Designing a minibinder against a DUF6151 family protein

The target is a DUF6151 family protein from Salinivibrio socompensis.

Target sequence: MLVLGRDDMARLAIQCSCGQIMGEIIDAQQSQRCVCFCQDCQSYAQLLGYHTELRPGGGTEILQITPAQLRIYCGRDQLTCAKLSEKGIYRWYAHCCQTPIANTISATIPFVGVNSACYHIDGENEEEIGPCAGMYKGKMRDRRRSKARFILVFLLD

Starting binder sequence: MSVMEKLFKIERRIVDVELKGKVSESIRAKVYKELFFLSGDVSGGIYSEEDVKEAVKKILKKVLGEDAEKIFKNTMEKVN

Backbone model:
């Protein structure tokens, strides 16, 4: 669902599957749609149970934005994170329903990868946000489906 | 510098310098979570610099307890 601002700023609604976490991406046209085929993204999808919704080849679609563009209006107490390895990225998801929300690298790197499981882009809002450009394919071996083998999870309760 | 840029400097300093290697990763991630979502509020709201500093102080007190004041002071000395 697309929420448009009065100043030509596109807004894209964000919601976990059970509705407890709700928010938006502001200025959503200032983004890049990408698909990641790496093993960690596929393992994470299996961990949370959304692997059947990945794109063909095991691709996780993300919308790349900056931290200032993500607003969460409610349900922040349900947000928790996992890291799949000690040096892995922060993978933020909804504790209440296991909807993946966003990935961040560190506080120093101004990058947020919002998971397509929590927003919806259709023909109407796609004109505002743009087509998927494909930023990260992973290495060729990442197209292979791999078992979830190593998980280091930080629960924030 | 804008209020948002100030907050990002504060966030980086606290999470990646003042806390890294000094508290558990779970505690560091809790502080990171709270500061990360504060940046969303600041971008959408009417926060002054003082509002940001007060919000940061409250977050640090909530997660770190008595250690919060030292971390806050060290951070402000470096990001002003």
């Amino acid at each position: 669902m697309l929420v448009l601002g009065r100043d030509d700023m596109a807004r894209l609604a964000i919601q976990c599957s059970c509705g407890q976490i709700m928010g938006e991406i502001i200025d959503a046209q200032q983004s890049q749609r990408c698909v990641c085929f790496c093993q960690d993204c596929q393992s994470y999808a299996q961990l949370l149970g959304y692997h059947t919704e990945l794109r063909p080849g095991g691709g996780t679609e993300i919308l790349q934005i900056t931290p200032a563009q993500l607003r969460i209006y409610c349900g922040r107490d349900q947000l928790t994170c996992a890291k799949l390895s000690e040096k892995g990225i922060y993978r933020w998801y909804a504790h209440c329903c296991q909807t993946p929300i966003a990935n961040t690298i560190s506080a120093t790197i101004p990058f947020v990868g919002v998971n397509s499981a929590c927003y919806h882009i259709d023909g109407e809002n796609e004109e505002e946000i743009g087509p998927c450009a494909g930023m990260y394919k992973g290495k060729m071996r990442d197209r292979r489906r791999s078992k979830a083998r190593f998980i280091l999870v930080f629960l924030l309760d | 510098m804008s209020v948002m840029e100030k907050l990002f400097k504060i966030e980086r300093r606290i999470v990646d310098v003042e806390l890294k290697g000094k508290v558990s990763e779970s505690i560091r991630a809790k502080v990171y979570k709270e500061l990360f979502f504060l940046s969303g509020d600041v971008s959408g709201g009417i926060y002054s610099e003082e509002d940001v500093k007060e919000a940061v102080k409250k977050i640090l007190k909530k997660v770190l307890g008595e250690d919060a004041e030292k971390i806050f002071k060290n951070t402000m000395e470096k990001v002003n």

All the structures and binding effects described here come from computation rather than measurement.

What happens when E11S shortens a side chain on the binder's first helix? The mutation is predicted to be very harmful. Glu11 rests against the target's Ala107, and with serine there the binder has no reliable placement. Serine's shorter reach may matter in this setting, though so modest a contact hardly explains so large an effect. The starting sequence remains the working design.

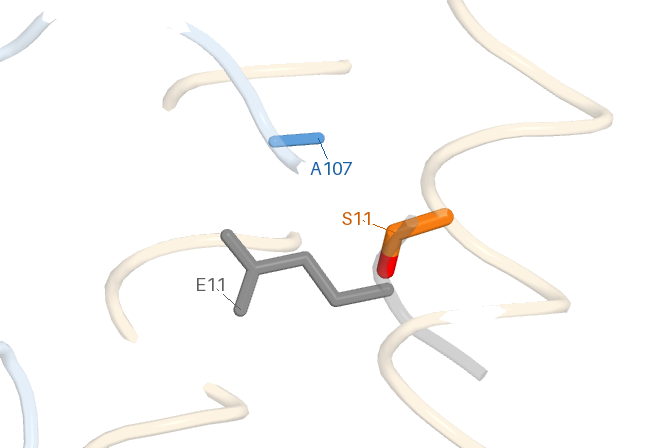
E11S beside the target's Ala107, with the old side chain in gray, the new one in orange and target residues in blue. Each close-up shows one of several predicted models, with close polar atoms joined by dashes; the text follows the consensus of the predictions, so the two can differ.

Can glutamine stand in for lysine on the second helix, as in K33Q? This variant is predicted to bind far worse. The binder's Lys33 hydrogen bonds to the backbone of the target's Arg76 and Leu79 while lying along Leu79, Trp92 and Leu156. Glutamine keeps only the Trp92 contact, and the binder's Lys30 loses Leu156 too. Lysine's long chain and charged tip probably suit a site where backbone oxygens lie beyond a greasy surface.

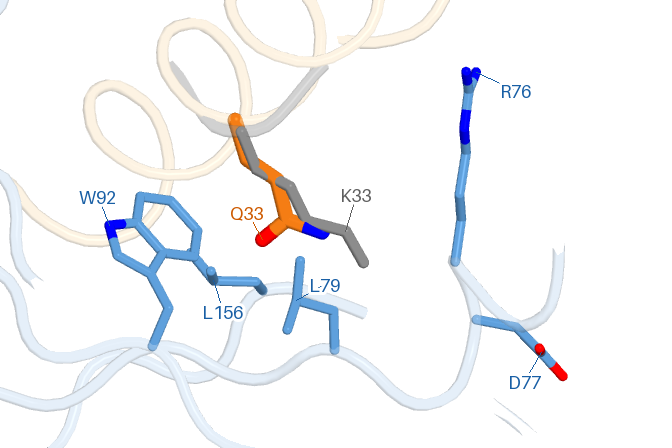
K33Q with the target's Arg76, Leu79, Trp92 and Leu156.

What does an aromatic ring do at position 28, with R28Y? It is predicted to be harmful. On the binder's second helix, arginine and tyrosine alike only graze the target's Tyr90. The differences appear elsewhere: the binder's Asp16 loses its hydrogen bonds to the target's Thr108, and its Lys30 leaves Leu156. Nothing local explains that shift, and Arg28 stays.

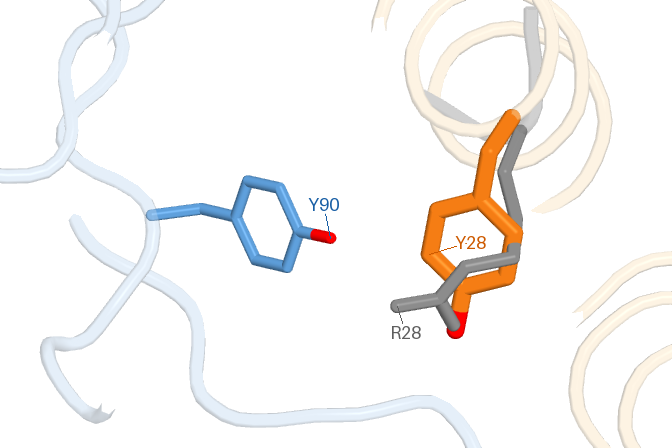
R28Y near the target's Tyr90.

Suppose R12Q, D16L and K33L remove charges from both helices at once? Predicted binding is much worse, and the model cannot settle the binder on the target. The binder's Arg12 and Asp16 both meet the target's Thr108 before the change, Asp16 through hydrogen bonds. Leucine can supply neither those bonds nor the ones from the binder's Lys33, but the blame cannot be divided among the mutations.

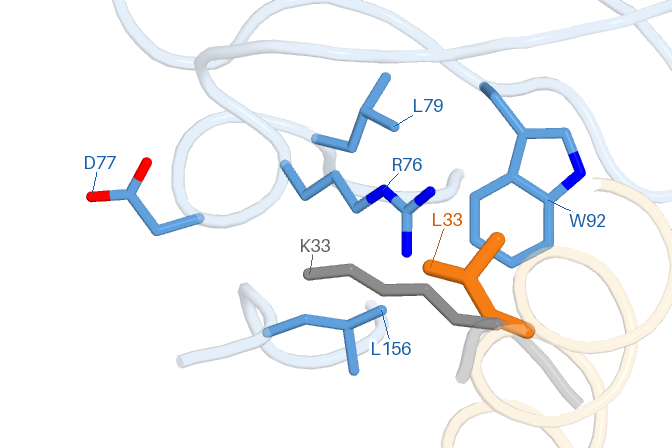
K33L with the target's Arg76, Leu79, Trp92 and Leu156.

How about M4Q, near the start of the first helix? This one is predicted to be helpful. Glutamine leans on the target's Ala68 just as methionine does, while the binder's Phe36 loses its contact with Thr104 and its Ser43 fits less closely against Ala68. A polar side chain of similar length may suit the interface's edge, but the contacts show no clear reason for the gain. M4Q enters the working design.

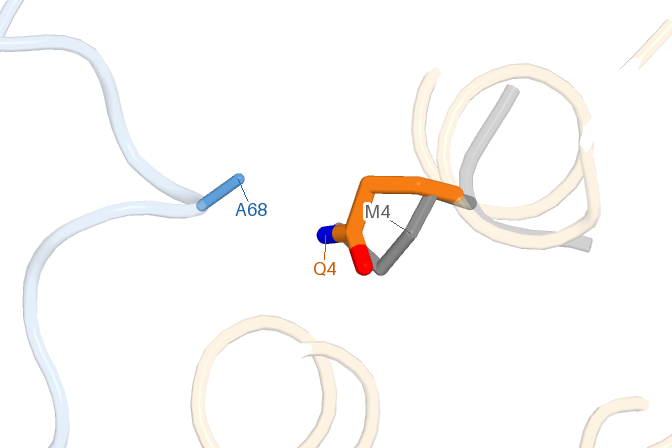
M4Q beside the target's Ala68.

Would a purely hydrophobic side chain serve at position 12, with R12L? The variant is predicted to bind far worse. The binder's Arg12 lies against Thr108 in a target loop, and with leucine no dependable complex emerges. Arginine's length and charged end may let it cover that loop while still reaching water. The earlier variant containing R12Q fits this reading without proving it.

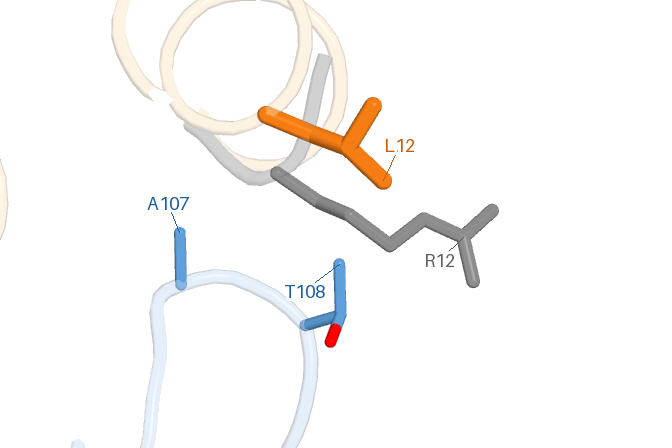
R12L with the target's Ala107 and Thr108.

What if Y32D puts a small acid in the middle of the second helix? The prediction is that this is severely harmful, leaving the binder's position uncertain. Its Tyr32 nestles among the target's Tyr90, Trp92 and Ala107, and hydrogen bonds to Thr104 and the Ser106 backbone. Aspartate removes the ring and would bring a charge into largely nonpolar surroundings, both likely costs.

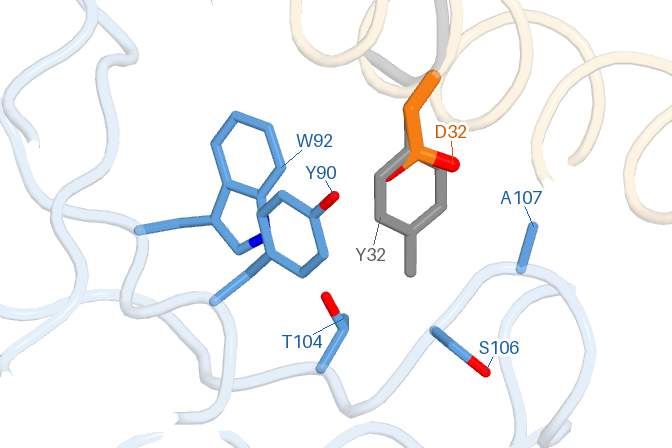
Y32D, laid onto the earlier design's pose, with the target's Tyr90, Trp92, Thr104, Ser106 and Ala107.

Is the ring alone enough, as in Y32F? Here, too, the variant is predicted to bind much worse. Phenylalanine sits among the same target residues but cannot hydrogen bond to Thr104 or Ser106. The binder's Ala29, Phe36 and Leu-facing Phe37 pick up contacts with the target's Tyr90, Thr104 and Leu70, respectively, while its Gln4 leaves Ala68. The hydroxyl seems to matter in this particular design, so Tyr32 stays.

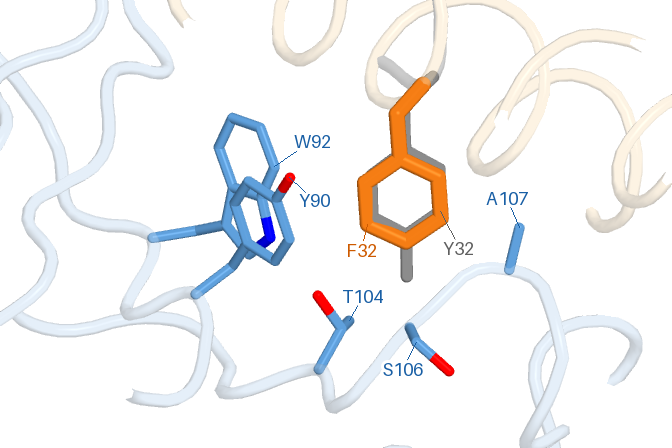
Y32F among the target's Tyr90, Trp92, Thr104, Ser106 and Ala107.

What comes of trading a different ring for leucine, with F37L? The mutation is predicted to be helpful. The binder's Phe37 touches the target's Ile72, Arg76 and Leu79. Leucine gives up Leu79 but keeps the others, and the neighboring binder residue Phe36 regains Thr104. A smaller hydrophobic group may let the second helix seat more comfortably. The working design now carries M4Q and F37L.

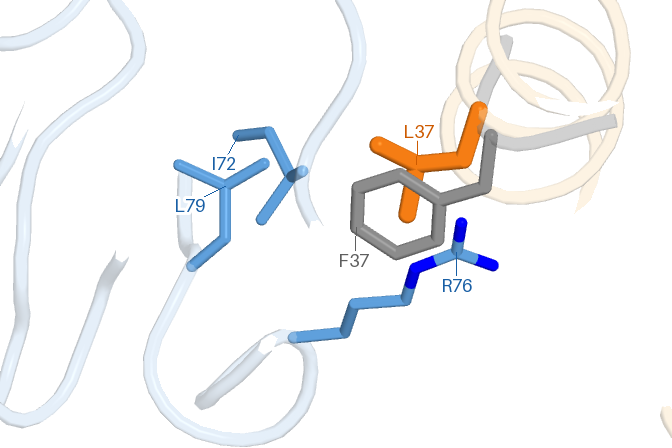
F37L with the target's Ile72, Arg76 and Leu79.

Could hydrophobic contact replace the lysine's hydrogen bonds, with K33I? The variant is predicted to bind worse. Isoleucine meets the target's Cys81, Trp92 and Leu156, and the binder's Phe36 and Leu37 also reach Trp92. However, the bonds to the Arg76 and Leu79 backbone vanish, and the first helix loses contacts with the target's Ala68, Pro110 and Thr108 backbone. As with glutamine, the missing backbone bonds are a plausible cause, and Lys33 is retained.

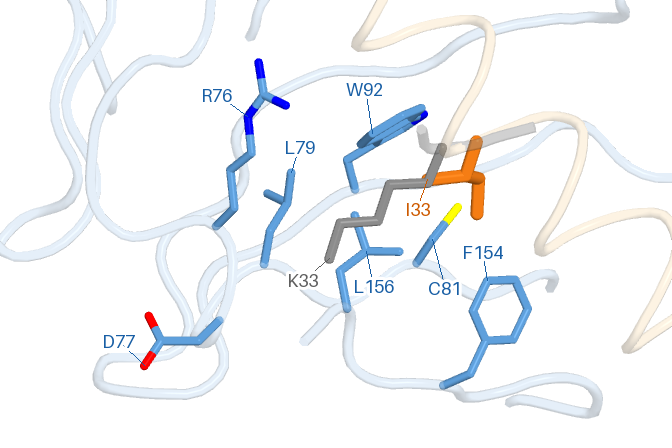
K33I with the target's Arg76, Leu79, Cys81, Trp92 and Leu156.

How much changes with D16S on the first helix? It is predicted to be harmless, with binding about the same. The binder's Asp16 hydrogen bonds to the side chain and backbone of the target's Thr108, whereas serine merely brushes Ala107 and Thr108. Those bonds apparently add little, perhaps because water competes for them. With nothing gained, the working design keeps Asp16.

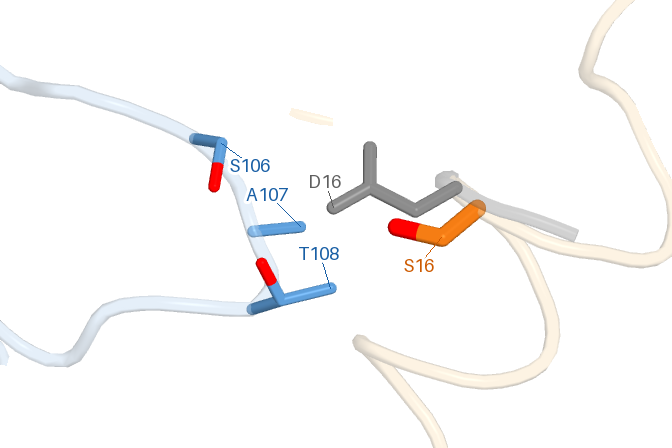
D16S beside the target's Ser106, Ala107 and Thr108.

How does the second helix take R28L, F36I and L37D together? The combination is predicted to be very harmful and yields no trustworthy binding arrangement. Removing the binder's Arg28 could ease repulsion from the target's Lys83. But the binder's Phe36 had covered Pro67, Leu70, Thr104 and Val112, and its Leu37 had met Ile72 and Arg76. A charge beside Ile72 or a branched isoleucine in the helix could each be costly, and this variant cannot separate them.

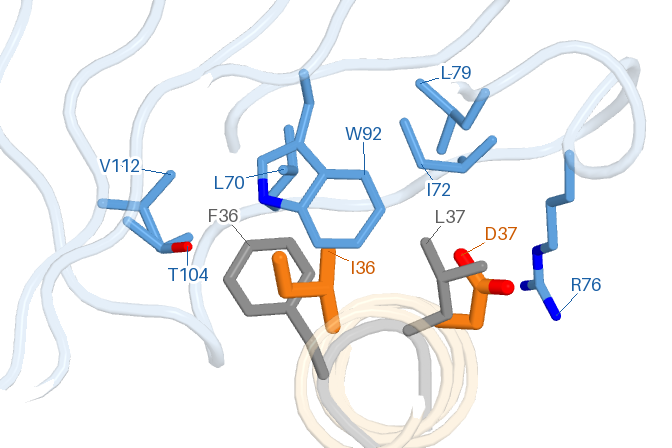
F36I and L37D with the target's Leu70, Ile72, Arg76, Leu79, Trp92, Thr104 and Val112.

And if Y32F is combined with G40L and D41E? Predicted binding is far worse, with no well-defined docking. Besides removing the binder's Tyr32 hydroxyl, this lengthens its Asp41, which forms a salt bridge with the target's Arg76. It also adds bulk at the binder's Gly40, which passes close to the target's Pro67, Ala68, Leu70 and Arg71. Crowding there is plausible, though no single mutation is isolated.

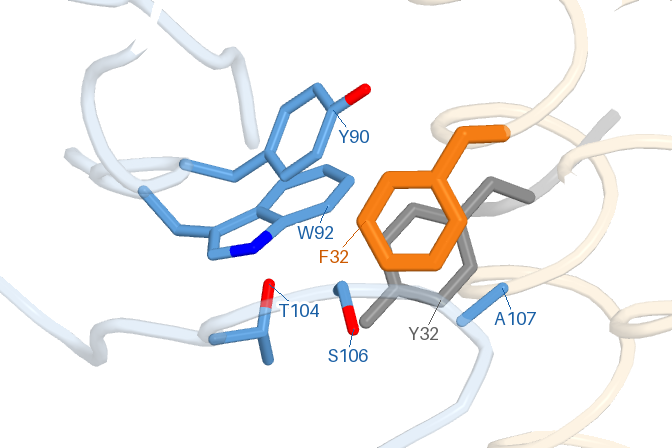
Y32F with the target's Tyr90, Trp92, Thr104, Ser106 and Ala107.

What follows when F8N, Y32R and D41E replace aromatic rings and lengthen the acid? This variant is predicted to bind much worse. The binder's Phe8 lies on the target's Thr108 and Pro110, but asparagine finds no lasting partner. Arg32 bonds to the backbone of the target's Ile105 and Ser106 while abandoning Tyr90 and Trp92. Glu41 preserves the salt bridge to Arg76, and the binder's Glu34 forms another. The new polar contacts seem unable to repay the lost aromatic ones.

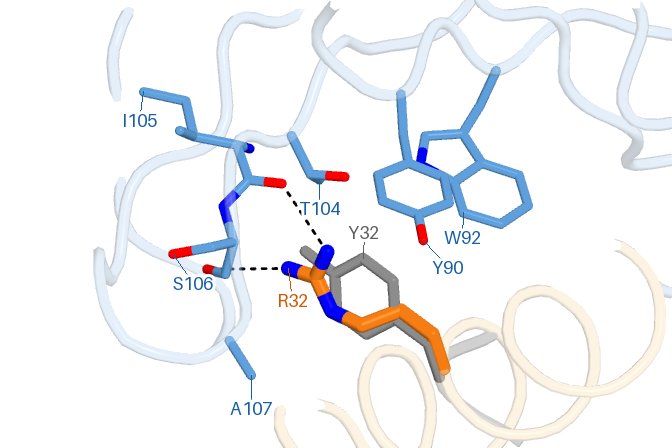
Y32R with the target's Tyr90, Trp92, Thr104, Ile105, Ser106 and Ala107.

What about E11S again, now alongside E25K and F36L? Together they are predicted to be helpful. The binder's Ser11 scarcely reaches the target's Ala107. Its Glu25, only loosely near the target's Lys83 and Tyr90, becomes a lysine that forms a salt bridge with Glu86. Leu36 keeps Pro67 and meets Trp92, giving up Leu70, Thr104 and Val112. Better charge matching or an easier fit could be responsible, but neither is tested alone. All three join the working design, including a mutation predicted to be very harmful by itself in the starting sequence.

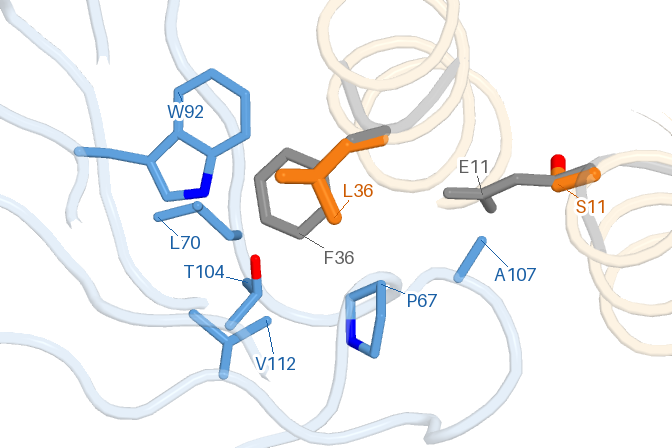
F36L and E11S with the target's Pro67, Leu70, Trp92, Thr104, Ala107 and Val112.

Is there room at position 36 for a ring with a hydroxyl, as in L36Y? The mutation is predicted to be severely harmful. The binder's Leu36 fits against the target's Pro67 and Trp92, whereas tyrosine leaves the complex unresolved. Since phenylalanine was accommodated earlier, a ring alone is an unlikely explanation. The hydroxyl's added length and polarity may be hard to bury here, and Leu36 stays.

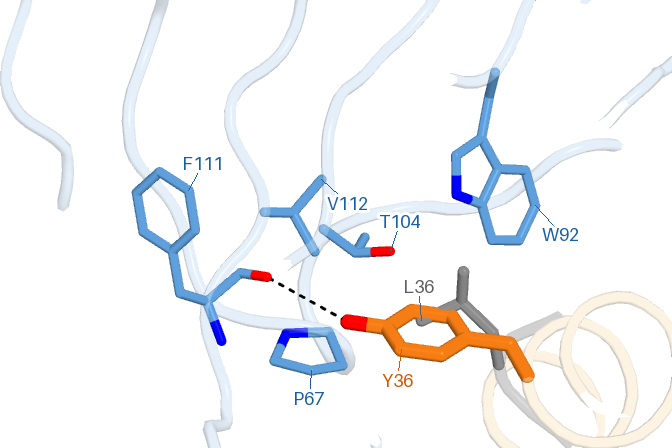
L36Y with the target's Pro67, Trp92, Thr104, Phe111 and Val112.

What does Y32F do in the present working design? This time it is predicted to be harmless, leaving binding roughly unchanged. The hydrogen bonds to the target's Thr104 and Ser106 disappear again, while the ring stays against Tyr90, Trp92 and Ala107. The binder's Lys25 gains the target's Phe154, and its Leu36 exchanges Trp92 for Thr104. The hydroxyl's value evidently depends on the rest of the binder. Without an improvement, Tyr32 is kept.

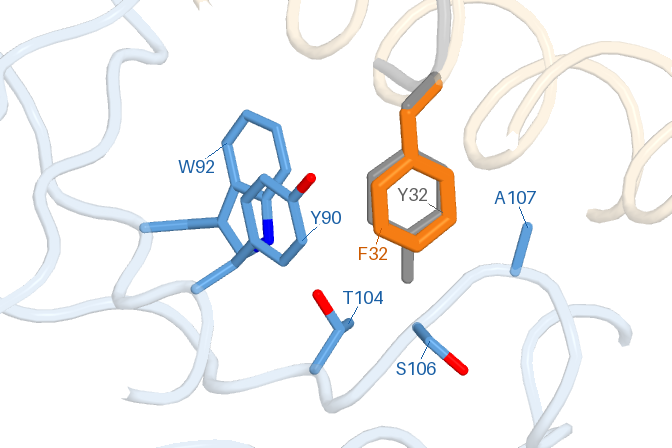
Y32F among the target's Tyr90, Trp92, Thr104, Ser106 and Ala107.

Where do S24P, L37F and G40Q lead? To a variant predicted to bind worse. Binder position 24, in a loop, has no steady target partner as either residue. Phe37 recovers the target's Leu79, and Gln40 touches Arg71 and Ile72, bonding to the Ile72 backbone in place of glycine's backbone bond to Arg71. Meanwhile the binder's Leu36 loses Pro67 and Trp92, and its Gln4 loses Ala68. The extra bulk may displace the helix, consistent with the earlier preference for Leu37, although proline could also contribute.

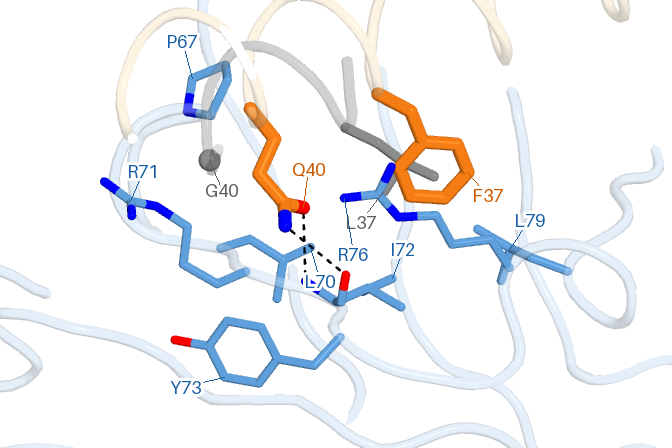
G40Q and L37F with the target's Pro67, Leu70, Arg71, Ile72, Arg76 and Leu79.

Does a longer polar side chain matter further along the second helix, with S43Q? The change is predicted to be harmless but brings no real gain. The binder's Ser43 hydrogen bonds to the backbone of the target's Ala68, while glutamine instead rests against Ile26 and Ala68. The binder's Gly44 gains a backbone bond to Arg71, and its Asp16 loses one to Ala107. These exchanges appear to balance, and Ser43 stays.

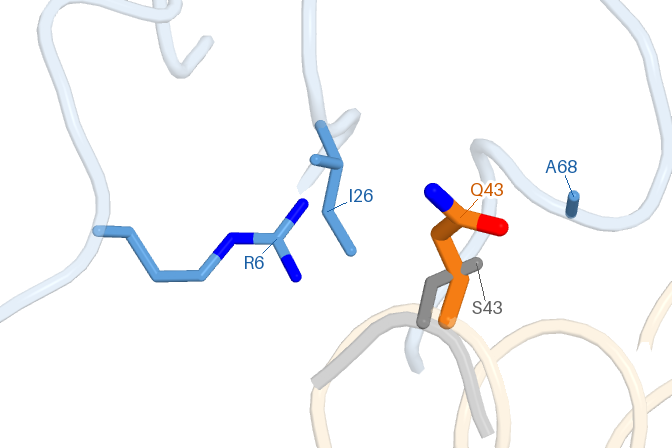
S43Q with the target's Arg6, Ile26 and Ala68.

The best design overall carries M4Q, E11S, E25K, F36L and F37L. It is predicted to bind far better than the starting design, and its interface is modelled with confidence.

Final binder sequence: MSVQEKLFKISRRIVDVELKGKVSKSIRAKVYKELLLLSGDVSGGIYSEEDVKEAVKKILKKVLGEDAEKIFKNTMEKVN

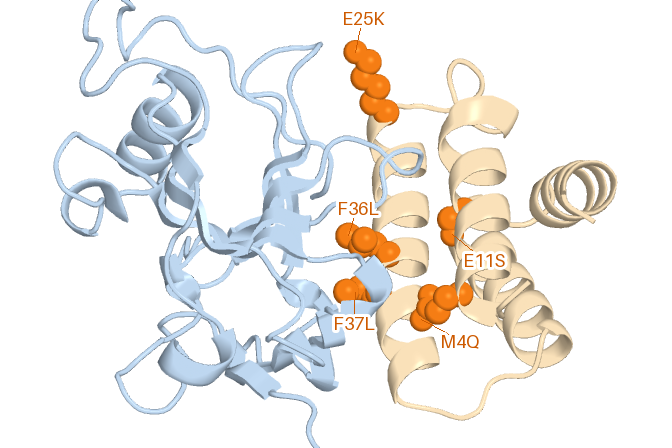
The whole final complex, with the target in pale blue, the binder in pale orange and side chains that differ from the start as orange spheres.

So what does this target want from a binder? The predictions favor an interface carried mainly by the binder's second helix. Position 32 calls for an aromatic ring against the target's Tyr90 and Trp92, with tyrosine the safer choice because its hydroxyl matters in some settings. Position 33 favors lysine, reaching past Trp92 to the backbone of Arg76 and Leu79. Leucine suits position 37, beside Ile72, and appears in the best design at 36, beside Pro67. Around this center, the favored design keeps the binder's Gly40 close to the target's Arg71, and pairs its Asp41 with Arg76 and its Lys25 with Glu86, though none of these is tested alone.

On the first helix, the predictions favor glutamine at position 4 and arginine at 12, with Phe8 and Arg12 covering the target loop around Thr108. Binder positions 16 and 43 tolerate the polar alternatives tried. The predictions argue against a charge at 32, replacing Lys33, leucine at 12 and tyrosine at 28 or 36, and more tentatively against bulk at 40 or an acid at 37. They also favor judging each mutation in its current setting, since both E11S and Y32F fare differently as the surrounding sequence changes.